# A nanobody against 8-oxo-dGTP diphosphatase

The surface this nanobody covers on 8-oxo-dGTP diphosphatase comprises an exposed loop, a neighbouring hydrophobic patch built from strands and a short stretch of helix, and a lysine on a separate loop. All structures and outcomes here are computed, by predicting each complex and scoring its interface, and none is measured.

Target sequence: MGTIRVVCGVIFNEGRILLCRRKPEKSLGGYWEFPGGKIEVGETEEESLYRELQEELGIRVEIERYFKSVVHDYDGFTIELIAYICRSGQSVCVLTDHDEYQWVDKSELLNWKLAPADVPIANELCFMEQKMREG

Starting nanobody: QLQLVESGGGLVQAGGSLRLSCTASGFADVMGWFRQGPGKEREFVASIYSDDGFTYYADSVKGRFTISRDNAKNTLYLQMNSLKSEDTAVYYCAAERISESYLTDDWQYWGKGTRVTVSS

Computed backbone of the complex, before any changes:
């Protein structure tokens, strides 16, 4: 069993970050996540992210930079979630895999019921300034 | 392997009530009900989470159906009130374990279903 590679966008608008809630009928239904999806054969990480965000939310983003990768080992497989910092001036136009979205203050990210792979990303975003002051 | 066994299906008149049960052989993070009517695709009905008890309902059943679970018995319930002919379907119990949710786009564990027929 190999590694499943997933890309996601940490999408900023006016200092707030986009979280989307997965439809209940989907795997991980009812969990909030940074939107994205699996990388398809022949795609770069950025190409995949642009495609997924257009398909799922109908938005175009500016990808600013790679942020963080999270690797989770499970029985029989590994997931790698690859997060990019993005900006968008658009509101969400459609919802296909999600039934809700919210623009959330960075400091409140961990108050949301996040998918397990998204928690480390949210944690680093939430406490980034605090970590720098302690170091 | 998680095993799910539904019961409580049957014939009921429109406007009536029916309670479905599903016994699981072990723990699941999320349990829910789906249904498949004649000639239709399977659709989501309701779900409930073990950790916080949050529930979700499809719009078509909101206010009429109530999902609940007994964690000590690993048993899921669906109380169906004010039944309509459109509720006629095979009802499936389904479950997820979060650690396995990244393998597929669908829920991982399914019962064989219990038939509900609502007559006019």

Numbering runs sequentially along each chain and follows no antibody scheme. The target's exposed loop spans Pro24 to Gly29. At the start, the binder's framework residues Phe34 and Phe44 rest on its first part, while CDR3 meets Ser27 and Leu28 and reaches across to the patch of Tyr74, Phe77, Ile79, Pro116 and Ala117. In CDR2, Asp51 and Asp52 form salt bridges with target Lys113.

## CDR3 along the loop and the hydrophobic patch

With E96R, predicted affinity decreases relative to the starting design. Glu96, at the base of CDR3, lies against target Ser27 and hydrogen-bonds to the backbone of Leu28. The mutant cannot be placed reliably on the target, so its contacts are unknown, but a longer, positively charged side chain may be hard to accommodate here.

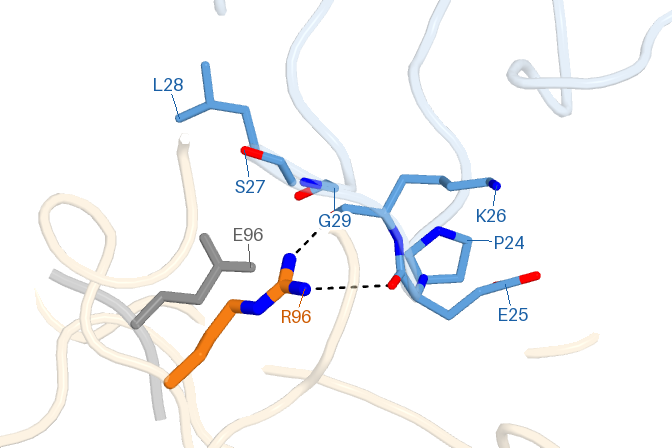
E96R beside target Pro24 to Gly29, with the old side chain in gray, the new one in orange and target residues in blue. Only one of the repeated predictions is pictured each time, with dashes for its possible hydrogen bonds; the description keeps to bonds found in a majority of the models.

D105S also ranks lower. Binder Asp105, late in CDR3, makes a main-chain hydrogen bond with the main chain of target Ser27, and the serine mutant has no dependable pose. Serine could make that same bond, so the original contact does not explain the loss.

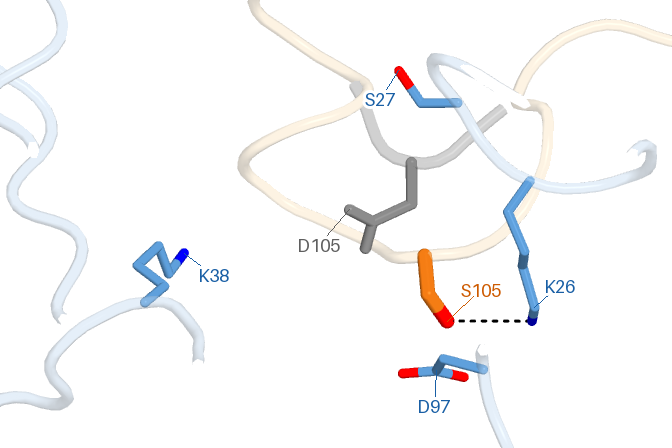
D105S with target Lys26, Ser27, Lys38 and Asp97.

Y102T leaves predicted affinity about where it was. Tyr102, in the middle of CDR3, touches target Leu28, Tyr74, Phe77 and Ile79 and hydrogen-bonds to the Ala117 backbone, whereas threonine reaches only Phe77 and Ile79. The binder also loses the Asp52 salt bridge and the bond from Tyr56 to target Gly30. New contacts may compensate: binder Leu103, Thr104 and Asp105 pick up target Ile79, Arg22 and Lys26, respectively.

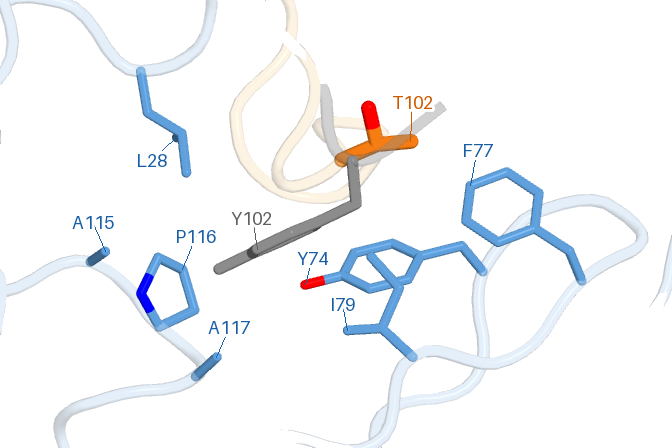
Y102T among target Leu28, Tyr74, Phe77, Ile79 and Ala117.

E96V is likewise level by the score, and the starting design remains the incumbent. Valine only grazes target Ser27 and Leu28 and cannot make the glutamate's side-chain hydrogen bond. Elsewhere, binder Asp105 gains a salt bridge to target Arg22, and binder Tyr56 loses its bond to Gly30. Since the carboxylate is dispensable, the earlier loss with arginine probably reflects what arginine adds.

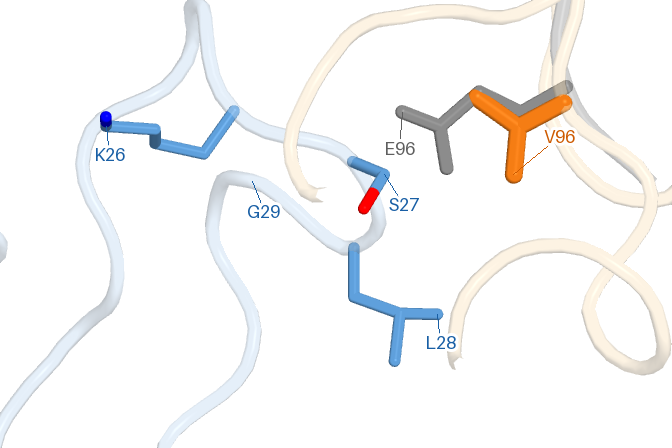
E96V next to target Lys26, Ser27, Leu28 and Gly29.

## The CDRs around the exposed loop and its flanks

V30R brings a predicted gain and becomes the incumbent. Val30, in CDR1, has no stable contact with the target. Arginine reaches the loop, lies against Gly29 and hydrogen-bonds to the backbone of Pro24, Lys26 and Gly29. A guanidinium group on a long, flexible stem suits a cluster of exposed carbonyls, which probably explains the gain. Binder Trp107 also acquires a bond to the target's Glu25 backbone, while Tyr56 gives up its bond to Gly30.

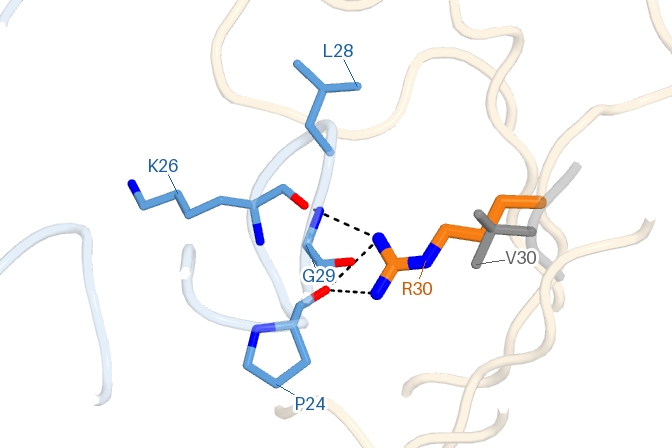
V30R with target Pro24, Lys26, Leu28 and Gly29.

On this background, Y102K makes no appreciable difference and is not kept. The tyrosine's contacts with target Leu28 and Ala117 go, and lysine lies on Phe77 and Ile79, presumably through its aliphatic stem. Contacts shift along CDR3: binder Ser101, for example, trades its backbone bond to target Ser27 for one to Tyr74, and Leu103 gains Ile79 but loses its bond to Lys38. As with threonine, the neighbours seem to absorb the change.

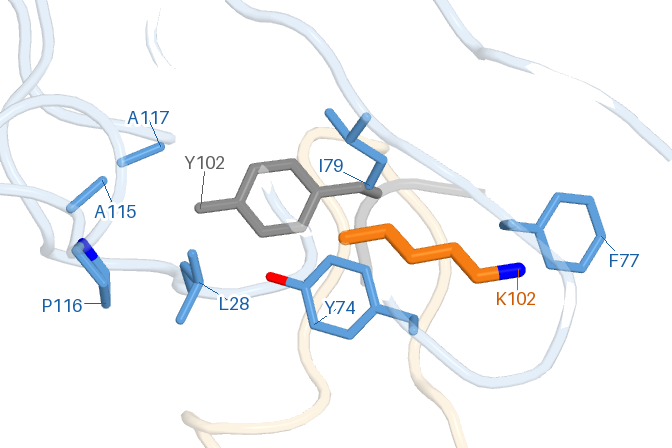
Y102K among target Leu28, Phe77, Ile79 and Ala117.

S101F ranks alongside the incumbent, which stays. Ser101 in CDR3 touches target Leu28 and bonds to Ser27 through its own backbone. Phenylalanine spreads over Arg22, Ser27 and Leu28 but lacks that bond, and the adjacent binder Tyr102 exchanges its Leu28 contact and Ala117 bond for contacts with Val6 and Lys38. The added packing appears to be offset by what it displaces.

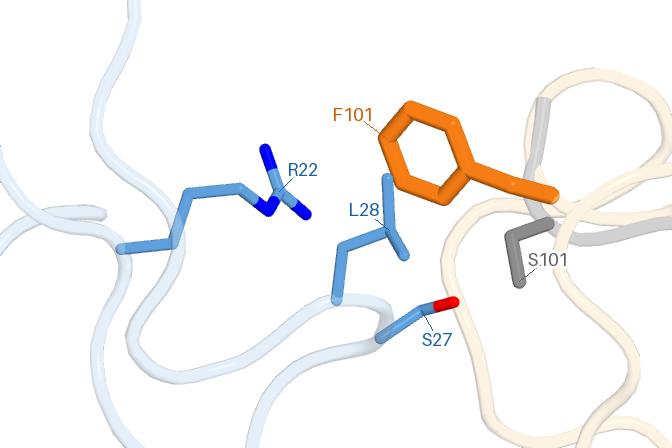
S101F beside target Arg22, Ser27 and Leu28.

R30Y causes a large predicted loss. It removes the binder arginine that bonds to the backbone of target Pro24, Lys26 and Gly29, and no trustworthy pose emerges. A rigid ring with a hydroxyl is probably a poor substitute for the flexible reach and hydrogen-bond donors of arginine.

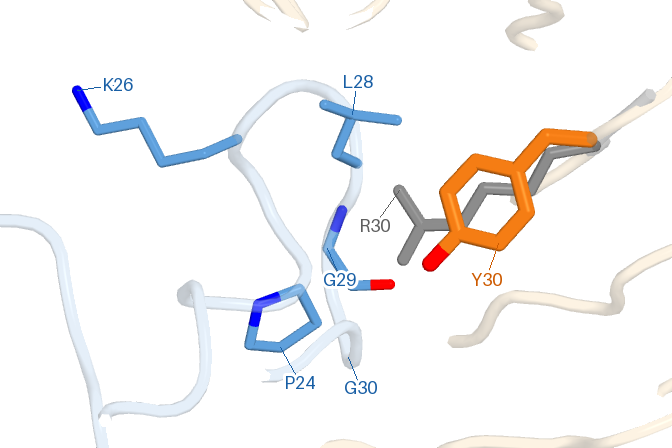
R30Y, laid onto the earlier design's pose, with target Pro24, Lys26, Leu28, Gly29 and Gly30.

Predicted affinity holds steady with D52G, which is not carried forward. Asp52 in CDR2 pairs with target Lys113, whereas glycine makes no lasting contact, and binder Trp107 loses a bond to the Lys26 backbone. The salt bridge seems to be worth little, as is common where water competes for both charges.

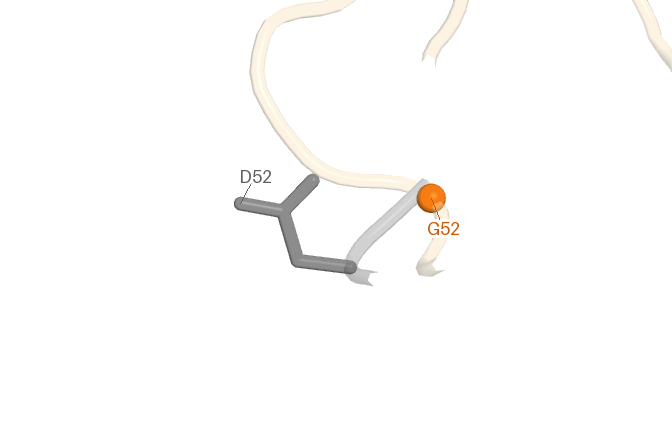
D52G, with the old binder laid onto the new pose and no target residue close enough to draw.

R30F is far inferior by the score. Phenylalanine has no side-chain donor to replace the arginine's bonds to the target loop, and again the model cannot settle on a complex. Both aromatics fare badly, suggesting that bulk alone is not what this site rewards.

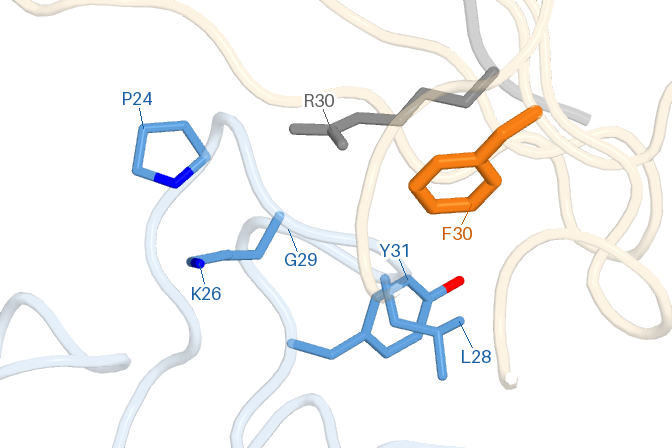
R30F with target Pro24, Lys26, Leu28, Gly29 and Tyr31.

## The middle of CDR3 and the CDR2 flank

With S99P, predicted affinity increases, and the replacement joins V30R in the incumbent. Both serine and proline at this CDR3 position rest against target Tyr74, so no new partner accounts for the gain. Proline may hold the backbone in a suitable shape, and its nonpolar ring generally sits well against an aromatic face.

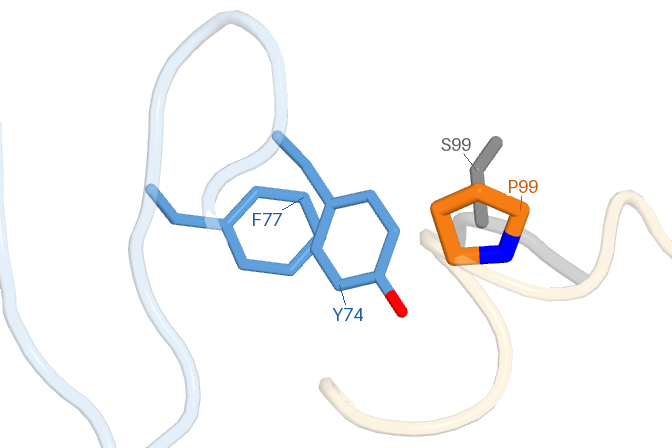
S99P beside target Tyr74 and Phe77.

The double mutant D52E+S101G ties with the incumbent, and neither replacement is retained. Glutamate at binder position 52 does not maintain the salt bridge to target Lys113. Glycine at 101 keeps the backbone bond to Ser27 but has no side chain to set against Leu28, while binder Trp107 gains a bond to the Pro24 backbone. These effects may be individually small or may cancel.

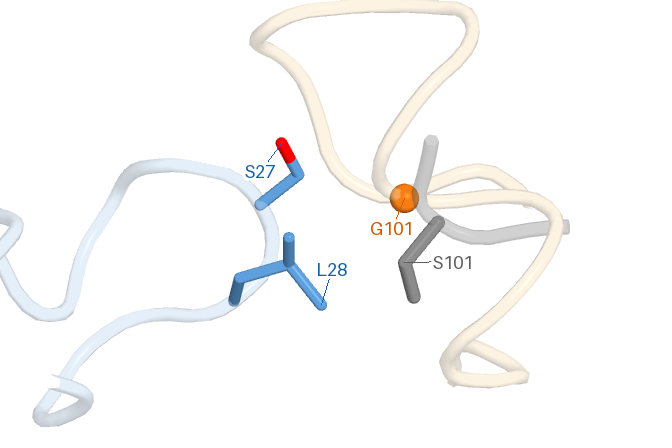
S101G with target Ser27 and Leu28.

Y56I+S101A ranks higher, and both replacements are carried forward. Tyr56, on the strand leaving CDR2, covers target Pro24 and Gly30, while isoleucine touches only Pro24. Ala101 preserves the serine's backbone bond to Ser27 and its contact with Leu28. The contacts offer no clear explanation. Each replacement removes a hydroxyl from a residue facing a nonpolar partner, which could help, but neither can be credited separately.

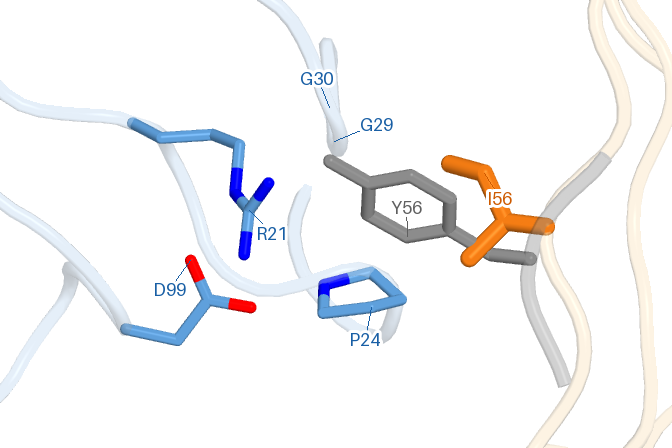
Y56I near target Arg21, Pro24, Gly29 and Gly30.

I56V+L103R is inferior by the score to this new incumbent. Val56 still meets target Pro24, and Arg103 in CDR3 keeps the leucine's contacts with Ile4 and Phe77 and its backbone bond to Lys38. Binder Arg30 even regains a bond to target Gly29 that the incumbent lacks, and Phe54 picks up Gly30, so lost partners are not the explanation. The cost could come from placing a positive charge by hydrophobic residues and a lysine, from thinner packing on Pro24, or from both.

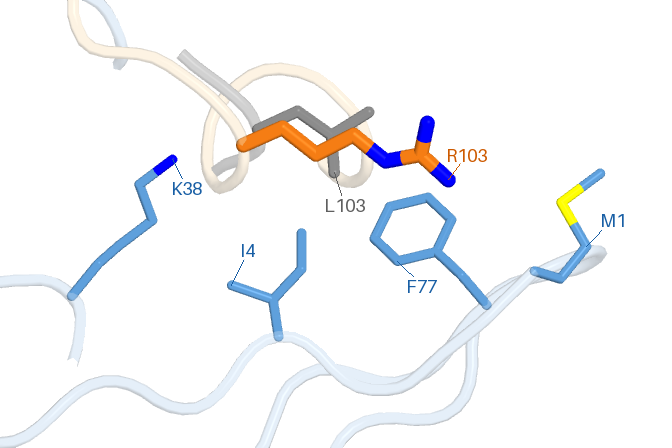
L103R with target Met1, Ile4, Lys38 and Phe77.

F54W produces neither a predicted gain nor a loss. Phe54 in CDR2 leans on target Lys113, and the larger indole extends to Gly30 and Tyr31 as well. This extra coverage apparently adds little, and the incumbent keeps phenylalanine.

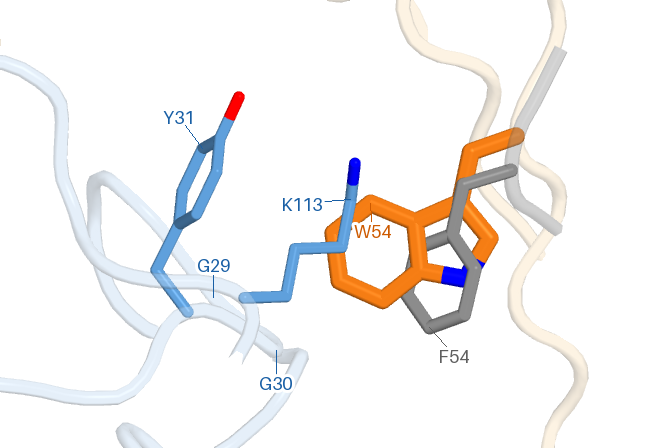
F54W beside target Gly29, Gly30, Tyr31 and Lys113.

F54H also leaves the ranking essentially unchanged and is set aside. Histidine maintains the contact with target Lys113. Elsewhere, binder Arg30 recovers its bond to Gly29, and Asp105 loses the salt bridge it makes with target Arg22 in the incumbent. Rings of quite different size and polarity seem equally acceptable here.

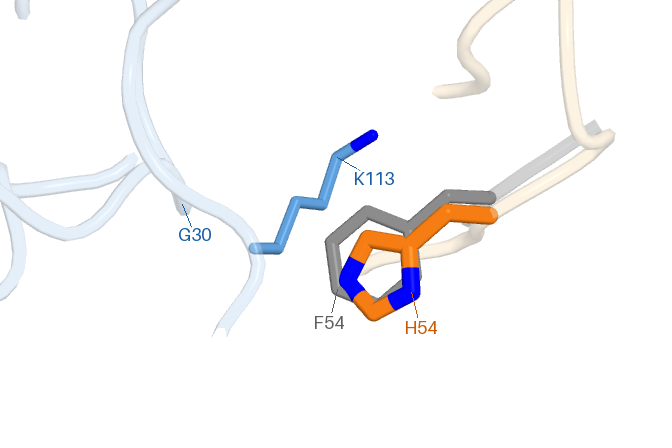
F54H with target Gly30 and Lys113.

## CDR1 at the loop and CDR3 at the patch

R30P+Y102F ranks far lower than the incumbent. There, binder Arg30 bonds to the backbone of target Pro24 and Lys26, while Tyr102 contacts Leu28, Ile79 and Ala117 and bonds to the Ala117 backbone. The mutant yields no reliable pose for comparison. Proline is the likelier cause, because other replacements of Arg30 are very costly whereas position 102 tolerates threonine and lysine, but this pair does not isolate it.

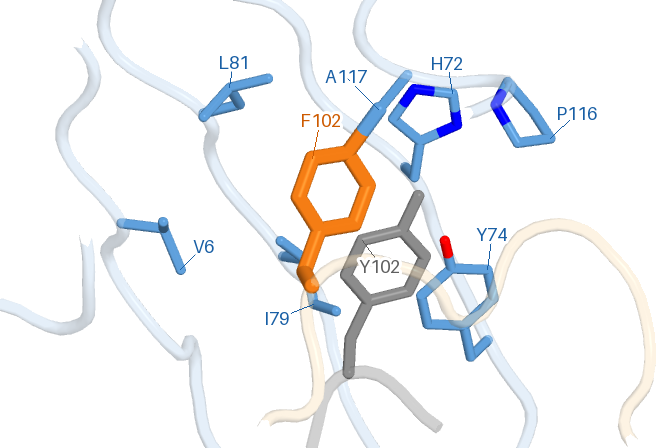
Y102F among target Val6, Tyr74, Ile79, Pro116 and Ala117.

## The interface as a whole

The best design is V30R+Y56I+S99P+S101A. It ranks far higher than the starting nanobody, and its interface is predicted with moderate confidence.

Final sequence: QLQLVESGGGLVQAGGSLRLSCTASGFADRMGWFRQGPGKEREFVASIYSDDGFTIYADSVKGRFTISRDNAKNTLYLQMNSLKSEDTAVYYCAAERIPEAYLTDDWQYWGKGTRVTVSS

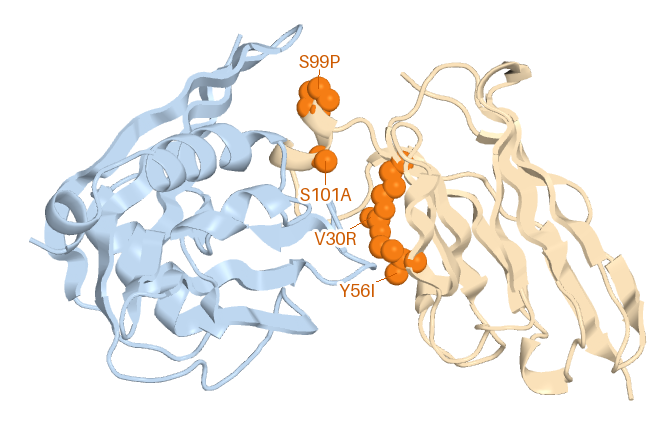
The whole final complex, with the target in pale blue, the binder in pale orange and the side chains that differ from the start as orange spheres.

The predictions favor a binder that satisfies the exposed backbone of the target's Pro24 to Gly29 loop. The clearest preference is for arginine at binder position 30. Binder Tyr49, Glu96, Ala101, Thr104, Asp105 and Trp107 add hydrogen bonds along the same loop, and Phe34 and Phe44, which are never varied, lie against it. Aspartate is preferred to serine at 105, perhaps because it can pair with target Arg22, although it also sits near the like charge of Asp97.

Around these bonds, the predictions favor modest nonpolar side chains: proline at 99 against target Tyr74 and Phe77, and the combination of isoleucine at 56 on Pro24 with alanine at 101 on Leu28. Binder Leu103 supplies a hydrophobic partner for Ile4 and Phe77. Positions 52, 54 and 102 are permissive, and larger rings at 54 or 101 add contact without a predicted gain. The changes to avoid are aromatics and probably proline at 30, arginine at 96, serine at 105, and the pairing of valine at 56 with arginine at 103.